The target is a bacterial toxin of the BrnT family.

Target sequence: MLINYDPNKSNKNITERGLSFDEVAFFEWKTAIIKQDERFHYPEPRFVAVGFLKGRLHVLCFTPIQNGVRVISFRKANKREVKHYEAIQSSN

Starting nanobody binder, numbered sequentially along the chain: EVKLVESGGGLVQPGGSLRLSCAASGFTFSSFSMAWYRQTPGKQRDLVADISTSGIAKYGDSVKGRFTISRDNTKNTVYLQMNSLKPEDTAVYYCTAFGIRRTTPVEPYRSWGQGTQVTVSS

Folding the sequences together gives this model.
Amino acid sequence: MLINYDPNKSNKNITERGLSFDEVAFFEWKTAIIKQDERFHYPEPRFVAVGFLKGRLHVLCFTPIQNGVRVISFRKANKREVKHYEAIQSSN
Amino acid sequence: EVKLVESGGGLVQPGGSLRLSCAASGFTFSSFSMAWYRQTPGKQRDLVADISTSGIAKYGDSVKGRFTISRDNTKNTVYLQMNSLKPEDTAVYYCTAFGIRRTTPVEPYRSWGQGTQVTVSS
Repeated sequence: MLINYDPNKSNKNITERGLSFDEVAFFEWKTAIIKQDERFHYPEPRFVAVGFLKGRLHVLCFTPIQNGVRVISFRKANKREVKHYEAIQSSN
Repeated sequence: EVKLVESGGGLVQPGGSLRLSCAASGFTFSSFSMAWYRQTPGKQRDLVADISTSGIAKYGDSVKGRFTISRDNTKNTVYLQMNSLKPEDTAVYYCTAFGIRRTTPVEPYRSWGQGTQVTVSS
């Protein structure tokens, strides 16, 4: 899977969150909850995935590309997002 | 093997109409969102219209009210009806499919067609 991103955004994310966009390579897609963000007419389709990175839930905003993703944002999930994820997984 | 093949482009006078078609094969068509983008030389591809798996259509501001996107899941085809065409609509129009493939591992997916030229000129 190709991981594409703006290097300036990844560097800013490292500075502010200690989280490189390169870490998306280890994102656990199999158990992720993924939906398209349709709130606005984005120039490119936006998807939001909530899934594990090294045992901790994260929120990945991305657009699909050929053979991969372009990362828009990447951060740890907050408490509400963790609770929402757990509620969905308990319902199967 | 995924294939997207556009057709229906051509030369048309201002105020005229064209209907673009995009025939899809090699994937479960009904499981993917479809869109039309257009590109002029030296510029990035611009979103024209998209249509979700459930048939919800959205349009760029410059084409809203003039263009209609639709899909026929029994024919694996997405359409773009273009009415009241203007010279600024001149571009190569690309069909694209995108979504999430439930493979192992799960894979975000995007594929593009080769494009069809639309020229609006008197």

Every structure and binding outcome described here comes from computational prediction rather than measurement.

## Variant 1: S33T

Binder S33, in CDR1, only grazes target Q36. What does the extra methyl group of S33T do?

Result: Predicted affinity falls, and the starting design remains the baseline. The variant cannot be placed reliably on the target, so its contacts offer no explanation.

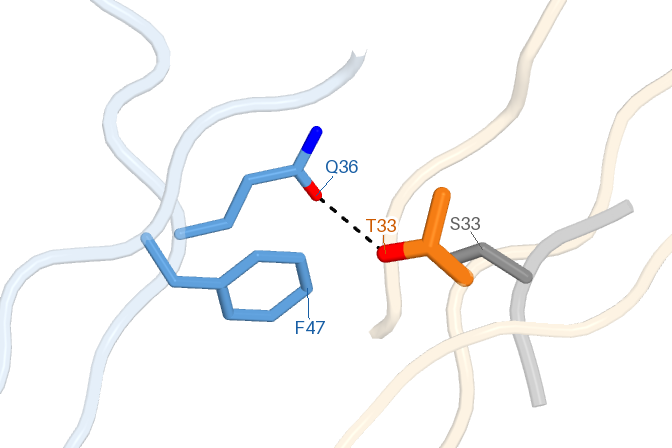
S33T near target Q36 and F47, with the old side chain gray, the new one orange and target residues blue. Each close-up shows one of several predicted models, with close polar atoms joined by dashes; only those that persist from model to model count as bonds in the text.

## Variant 2: P108V

In CDR3, binder P108 rests against target M1, W29, F62 and V69. How does P108V fare in this hydrophobic patch?

Result: The mutation is predicted to be deleterious, and the binding geometry is uncertain. Valine is also nonpolar, so proline's ring shape or backbone constraint may matter.

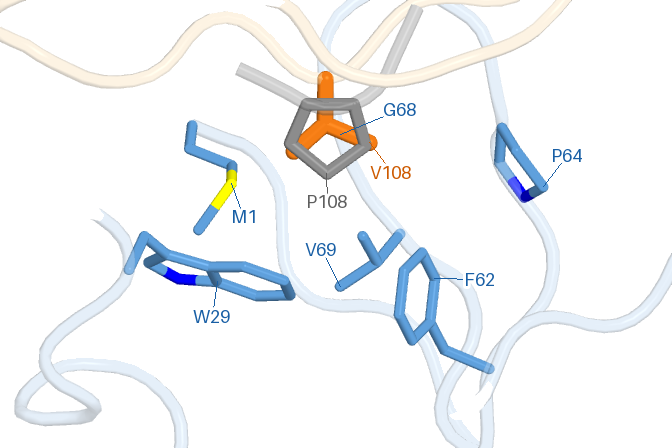
P108V among target M1, W29, F62 and V69.

## Variant 3: G99F

Binder G99 makes marginal contact with target F47 and P64. What happens when G99F adds an aromatic ring?

Result: Computed binding goes down, with no dependable model of the complex. CDR3 may lack room for the ring or need glycine's backbone freedom.

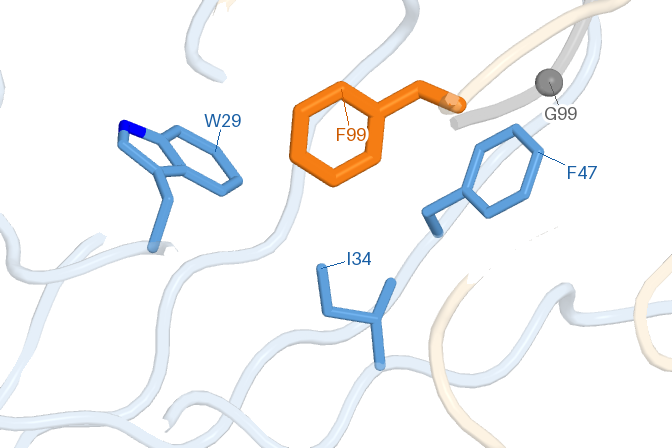
G99F with target W29, I34 and F47.

## Variant 4: R110H

Binder R110 forms a salt bridge with target E44 and lies against P45, P64 and I65. What is the effect of R110H?

Result: This variant is a poorer predicted binder, and its placement is unresolved. Histidine's short, rigid side chain may follow the nonpolar surface less well than arginine's long stem.

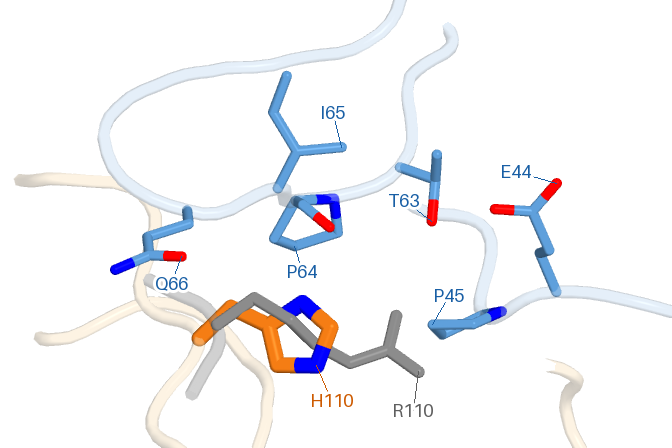
R110H near target E44, P45, P64 and I65.

## Variant 5: R110M

R110M replaces the same binder arginine, paired with target E44, with a flexible, uncharged chain. How does it compare?

Result: Predicted affinity rises, and R110M enters the baseline. M110 lies against target P64 and I65 without the salt bridge, suggesting that flexible nonpolar packing matters more here than charge.

Shifts elsewhere may contribute. Binder L47 now meets target P43, while binder S52 contacts target E38 and binder S54 hydrogen-bonds to it. Binder Y37 loses its hydrogen bond to the target P43 backbone, and binder I100 leaves target F47.

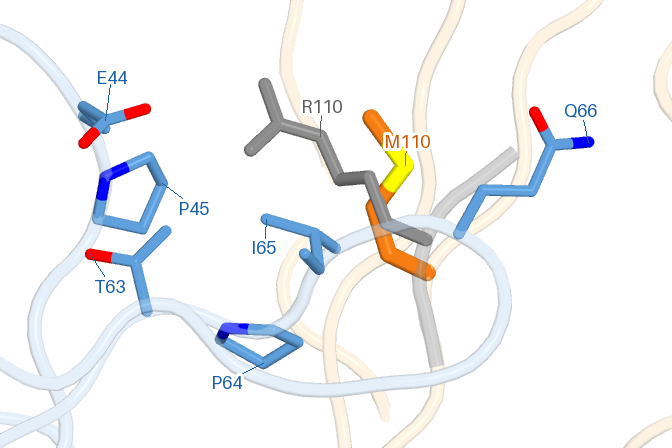
R110M near target E44, P64, I65 and Q66.

## Variant 6: K58N

Binder K58, in CDR2, runs along target E38, F40 and H41 and hydrogen-bonds to the F40 backbone. What follows from K58N?

Result: Computed binding drops sharply, and no trustworthy arrangement emerges. Asparagine can donate hydrogen bonds, but probably lacks the reach to span this target loop, and it has no charge to complement E38.

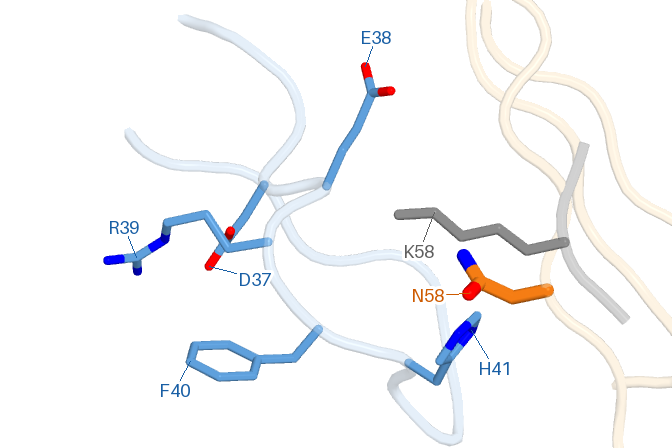
K58N beside target E38, F40 and H41.

## Variant 7: S33V and P108W

Binder S33 now hydrogen-bonds to target Q36, and binder P108 contacts target M1, W29, F62, P64 and V69. What do S33V and P108W do together?

Result: The pair is predicted to be deleterious, leaving the complex poorly defined. Valine lacks the hydroxyl and tryptophan may crowd the patch, but their effects cannot be separated.

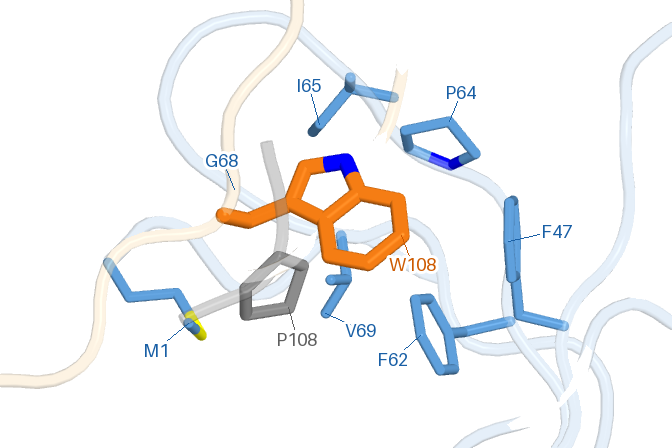
P108W among target M1, F62, P64 and V69.

## Variant 8: E107F

Binder E107 only brushes target M1. How does E107F, trading a charge for an aromatic ring, affect the design?

Result: The variant is inferior by the computed score. With its position uncertain and the original contact so slight, the cause is unclear.

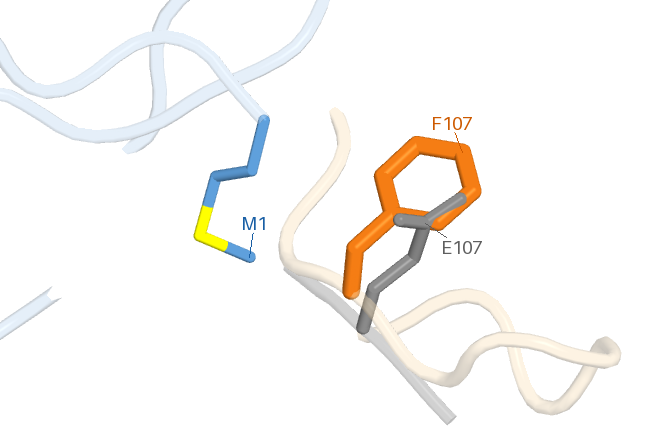
E107F beside target M1.

## Variant 9: F98L

Binder F98 sits against target P45, F47 and P64. What comes of the smaller, aliphatic side chain in F98L?

Result: The mutation is predicted to be beneficial and joins R110M in the baseline. L98 touches the same target residues, so the contacts alone do not explain the gain. Leucine may fit this nonpolar surface more comfortably than a flat ring.

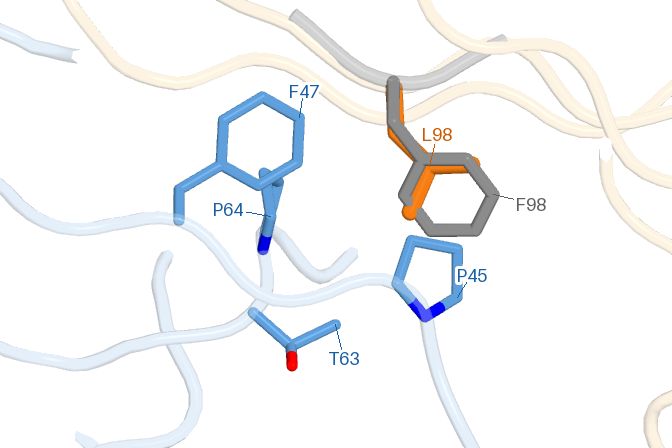
F98L with target P45, F47 and P64.

## Variant 10: E107P

Binder E107 still has only glancing contact with target M1. What does E107P do, directly before binder P108?

Result: Predicted affinity falls steeply, and the new contacts cannot be established. Consecutive prolines may force CDR3 into an unsuitable shape. Since phenylalanine also fares poorly, losing glutamate itself may matter.

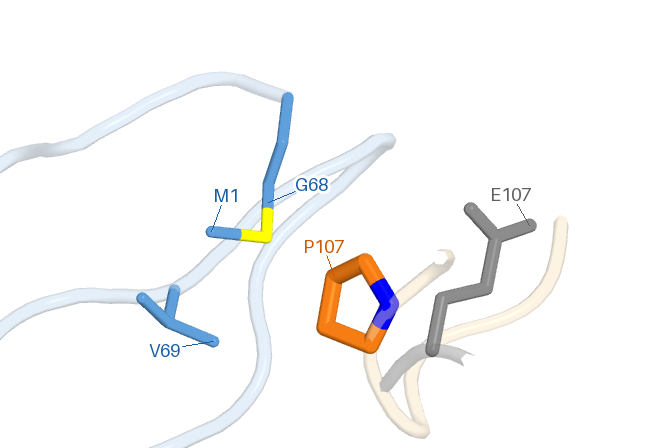
E107P near target M1, G68 and V69.

## Variant 11: L98F and M110L

Binder L98 contacts target P45, F47 and P64, while binder M110 contacts target P64, I65 and Q66. How does combining L98F with M110L turn out?

Result: This is a far poorer predicted binder, without a reliable docking arrangement. L98F undoes an earlier gain, and branched leucine may fit position 110 less well than methionine, although M110L is not tested alone.

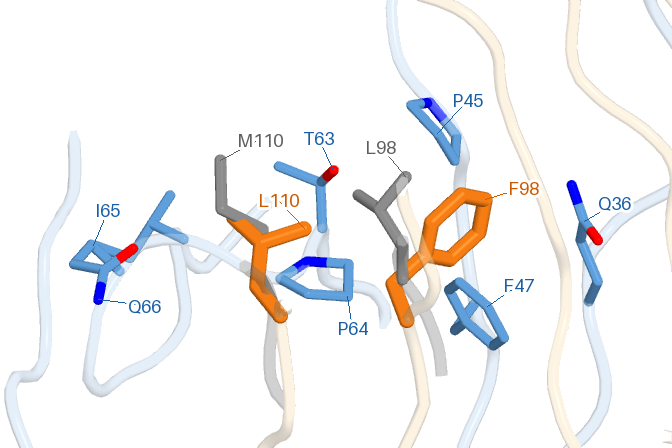
L98F and M110L with target P45, F47, P64, I65 and Q66.

## Variant 12: P108L

Binder P108 nestles against target M1, W29, F62 and V69. What happens with the larger aliphatic side chain of P108L?

Result: Computed binding goes down markedly, and the interface is unresolved. As with valine, hydrophobicity alone seems unable to replace proline's compact ring.

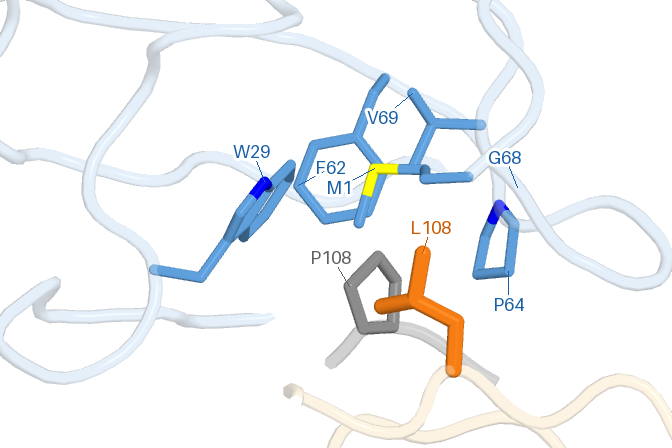
P108L among target M1, W29, F62 and V69.

## Variant 13: P108Q

P108Q puts a polar amide where the binder's proline meets that same nonpolar target patch. How does the design respond?

Result: The mutation is predicted to be strongly deleterious, with no convincing bound structure. Glutamine probably loosens the loop, and its amide would be costly to bury here.

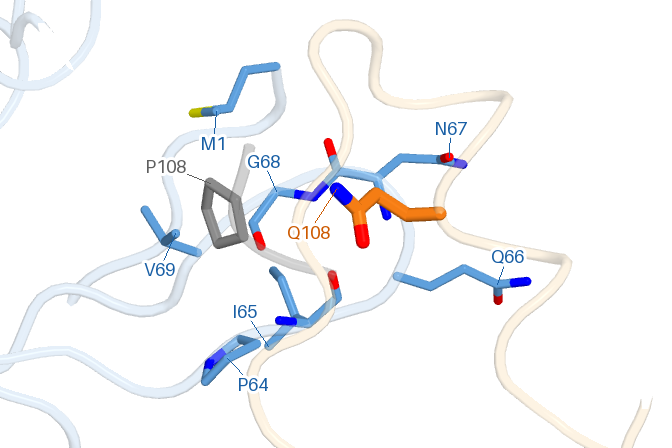
P108Q, laid onto the earlier design's pose, near target M1, P64 and V69.

## Variant 14: I100E

Binder I100 leans on target I34. What is the effect of introducing a negative charge with I100E?

Result: Predicted affinity falls a long way, and the variant's orientation is uncertain. A likely reason is that a carboxylate, which prefers water, replaces a hydrophobic contact.

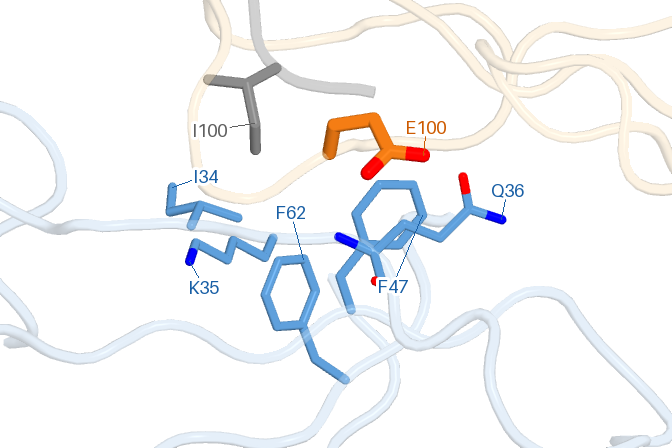
I100E, laid onto the earlier design's pose, near target I34, F47 and F62.

## Variant 15: K58S and P108M

Binder K58 hydrogen-bonds to the target F40 backbone and touches H41, while binder P108 meets target M1, W29, F62 and V69. What do K58S and P108M yield?

Result: The pair is far inferior by the computed score and cannot be positioned with confidence. Lysine's reach and proline's rigidity may both be missed, but neither mutation is isolated.

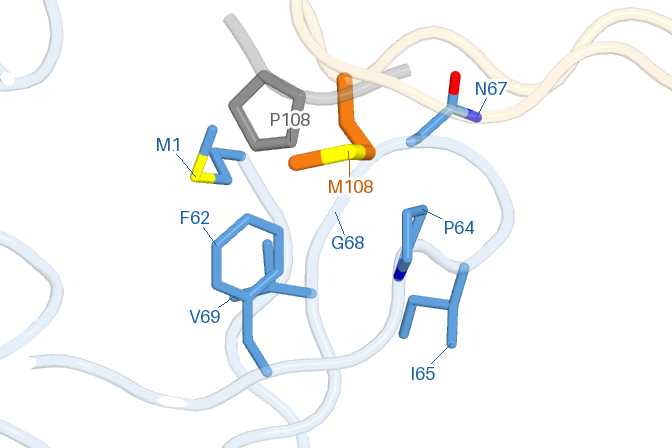
P108M among target M1, F62, P64 and V69.

## Variant 16: V106E

Binder V106 lies against target W29 and K30. How does V106E, placing an acid near that lysine, fare?

Result: Computed binding drops substantially, leaving no dependable view of the new contacts. Any attraction to target K30 apparently fails to offset the loss of nonpolar contact with W29.

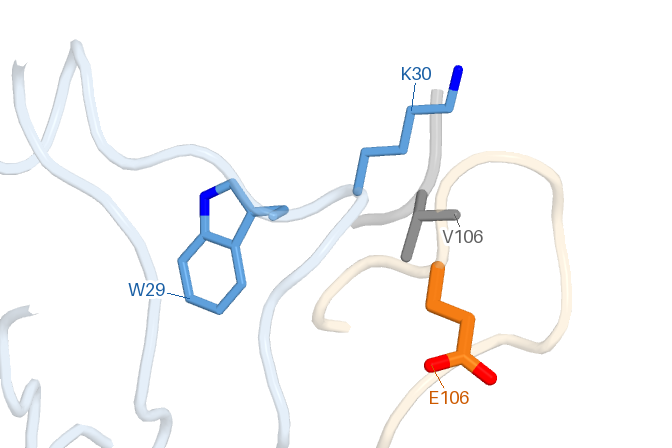
V106E beside target W29 and K30.

## Variant 17: T53S and T104G

Binder T53 scarcely reaches target Q36, and binder T104 has no persistent target contact. What happens when T53S and T104G trim both side chains?

Result: The variant is a better predicted binder, and both mutations pass into the baseline. Neither new residue consistently touches the target, so contacts do not explain the gain. The loops may settle more easily, but neither mutation can be credited alone.

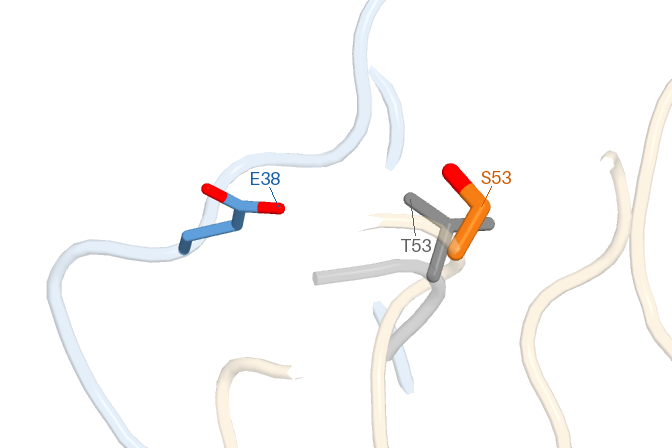
T53S near target E38.

## Variant 18: I56A

Binder I56, in CDR2, rests on target E38. What does shortening it through I56A do?

Result: Predicted affinity falls, so isoleucine stays. A56 only skims target E38, suggesting that the larger side chain supplies useful packing against the glutamate's carbon stem.

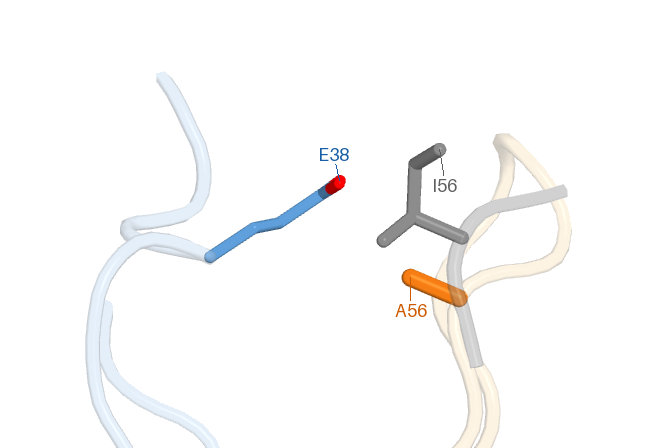
I56A beside target E38.

## Variant 19: S33T

In the current baseline, binder S33 hydrogen-bonds to target Q36. What does S33T do in this setting?

Result: Computed binding goes up, and S33T is kept. T33 retains the hydrogen bond and adds packing against target Q36. The same mutation is predicted to be deleterious in the starting design, where serine hardly reaches Q36. The intervening mutations may have positioned this residue so that the methyl group becomes useful.

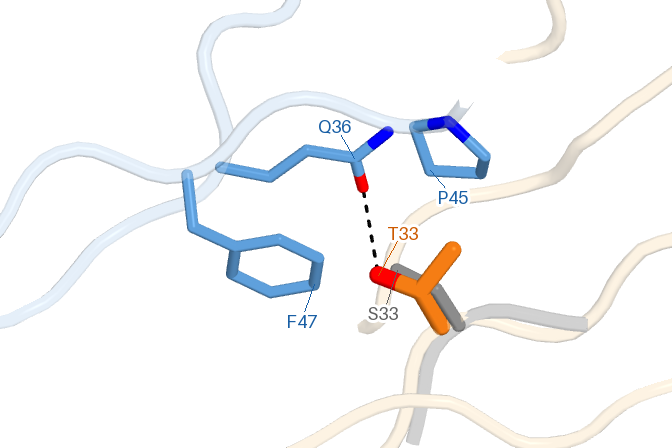
S33T with target Q36, P45 and F47.

## The resulting design

Variant 19 is the best overall, carrying S33T, T53S, F98L, T104G and R110M. It is a far better predicted binder than the starting design, and its interface is modelled with confidence.

Final sequence: EVKLVESGGGLVQPGGSLRLSCAASGFTFSSFTMAWYRQTPGKQRDLVADISSSGIAKYGDSVKGRFTISRDNTKNTVYLQMNSLKPEDTAVYYCTALGIRRTGPVEPYMSWGQGTQVTVSS

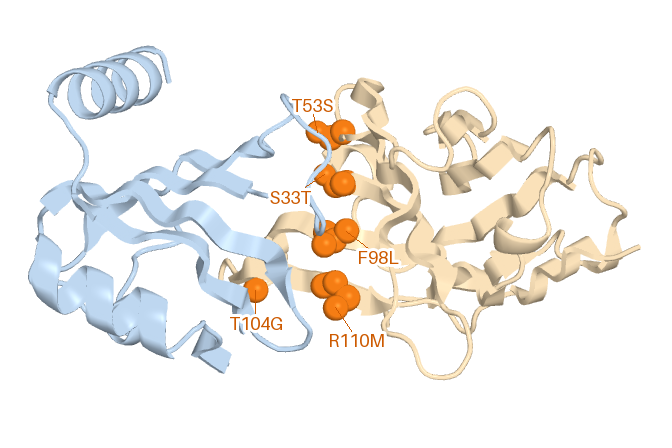
The whole final complex, with the target pale blue, the binder pale orange and side chains that differ from the start as orange spheres.

## What this target wants from a binder

The predictions favor nonpolar CDR3 side chains of particular shapes. Binder L98 covers target P45, F47 and P64, while the flexible binder M110 follows target P64, I65 and Q66. Binder I100 meets target I34, and binder V106 meets target W29 and K30. At binder position 108, proline is preferred to every replacement tried against target M1, W29, F62, P64 and V69.

Around target Q36 and the E38 to H41 loop, the models favor hydrogen bonds supported by packing. Binder T33 and D50 bond to target Q36, although threonine's advantage depends on the rest of the design. Binder S52 and S54 bond to target E38, with the bulky binder I56 alongside. The long binder K58 spans the loop and bonds to its backbone, and the backbone of binder Y59 bonds to target H41. From the binder framework, L47 adds contact with target H41 and P43 to P45.

The predictions argue against acids at binder positions 100 and 106, shorter side chains at 56 and 58, phenylalanine at 98 or 99, histidine at 110, and replacing P108. They also favor keeping binder E107 over phenylalanine or proline, even though it makes little contact with the target.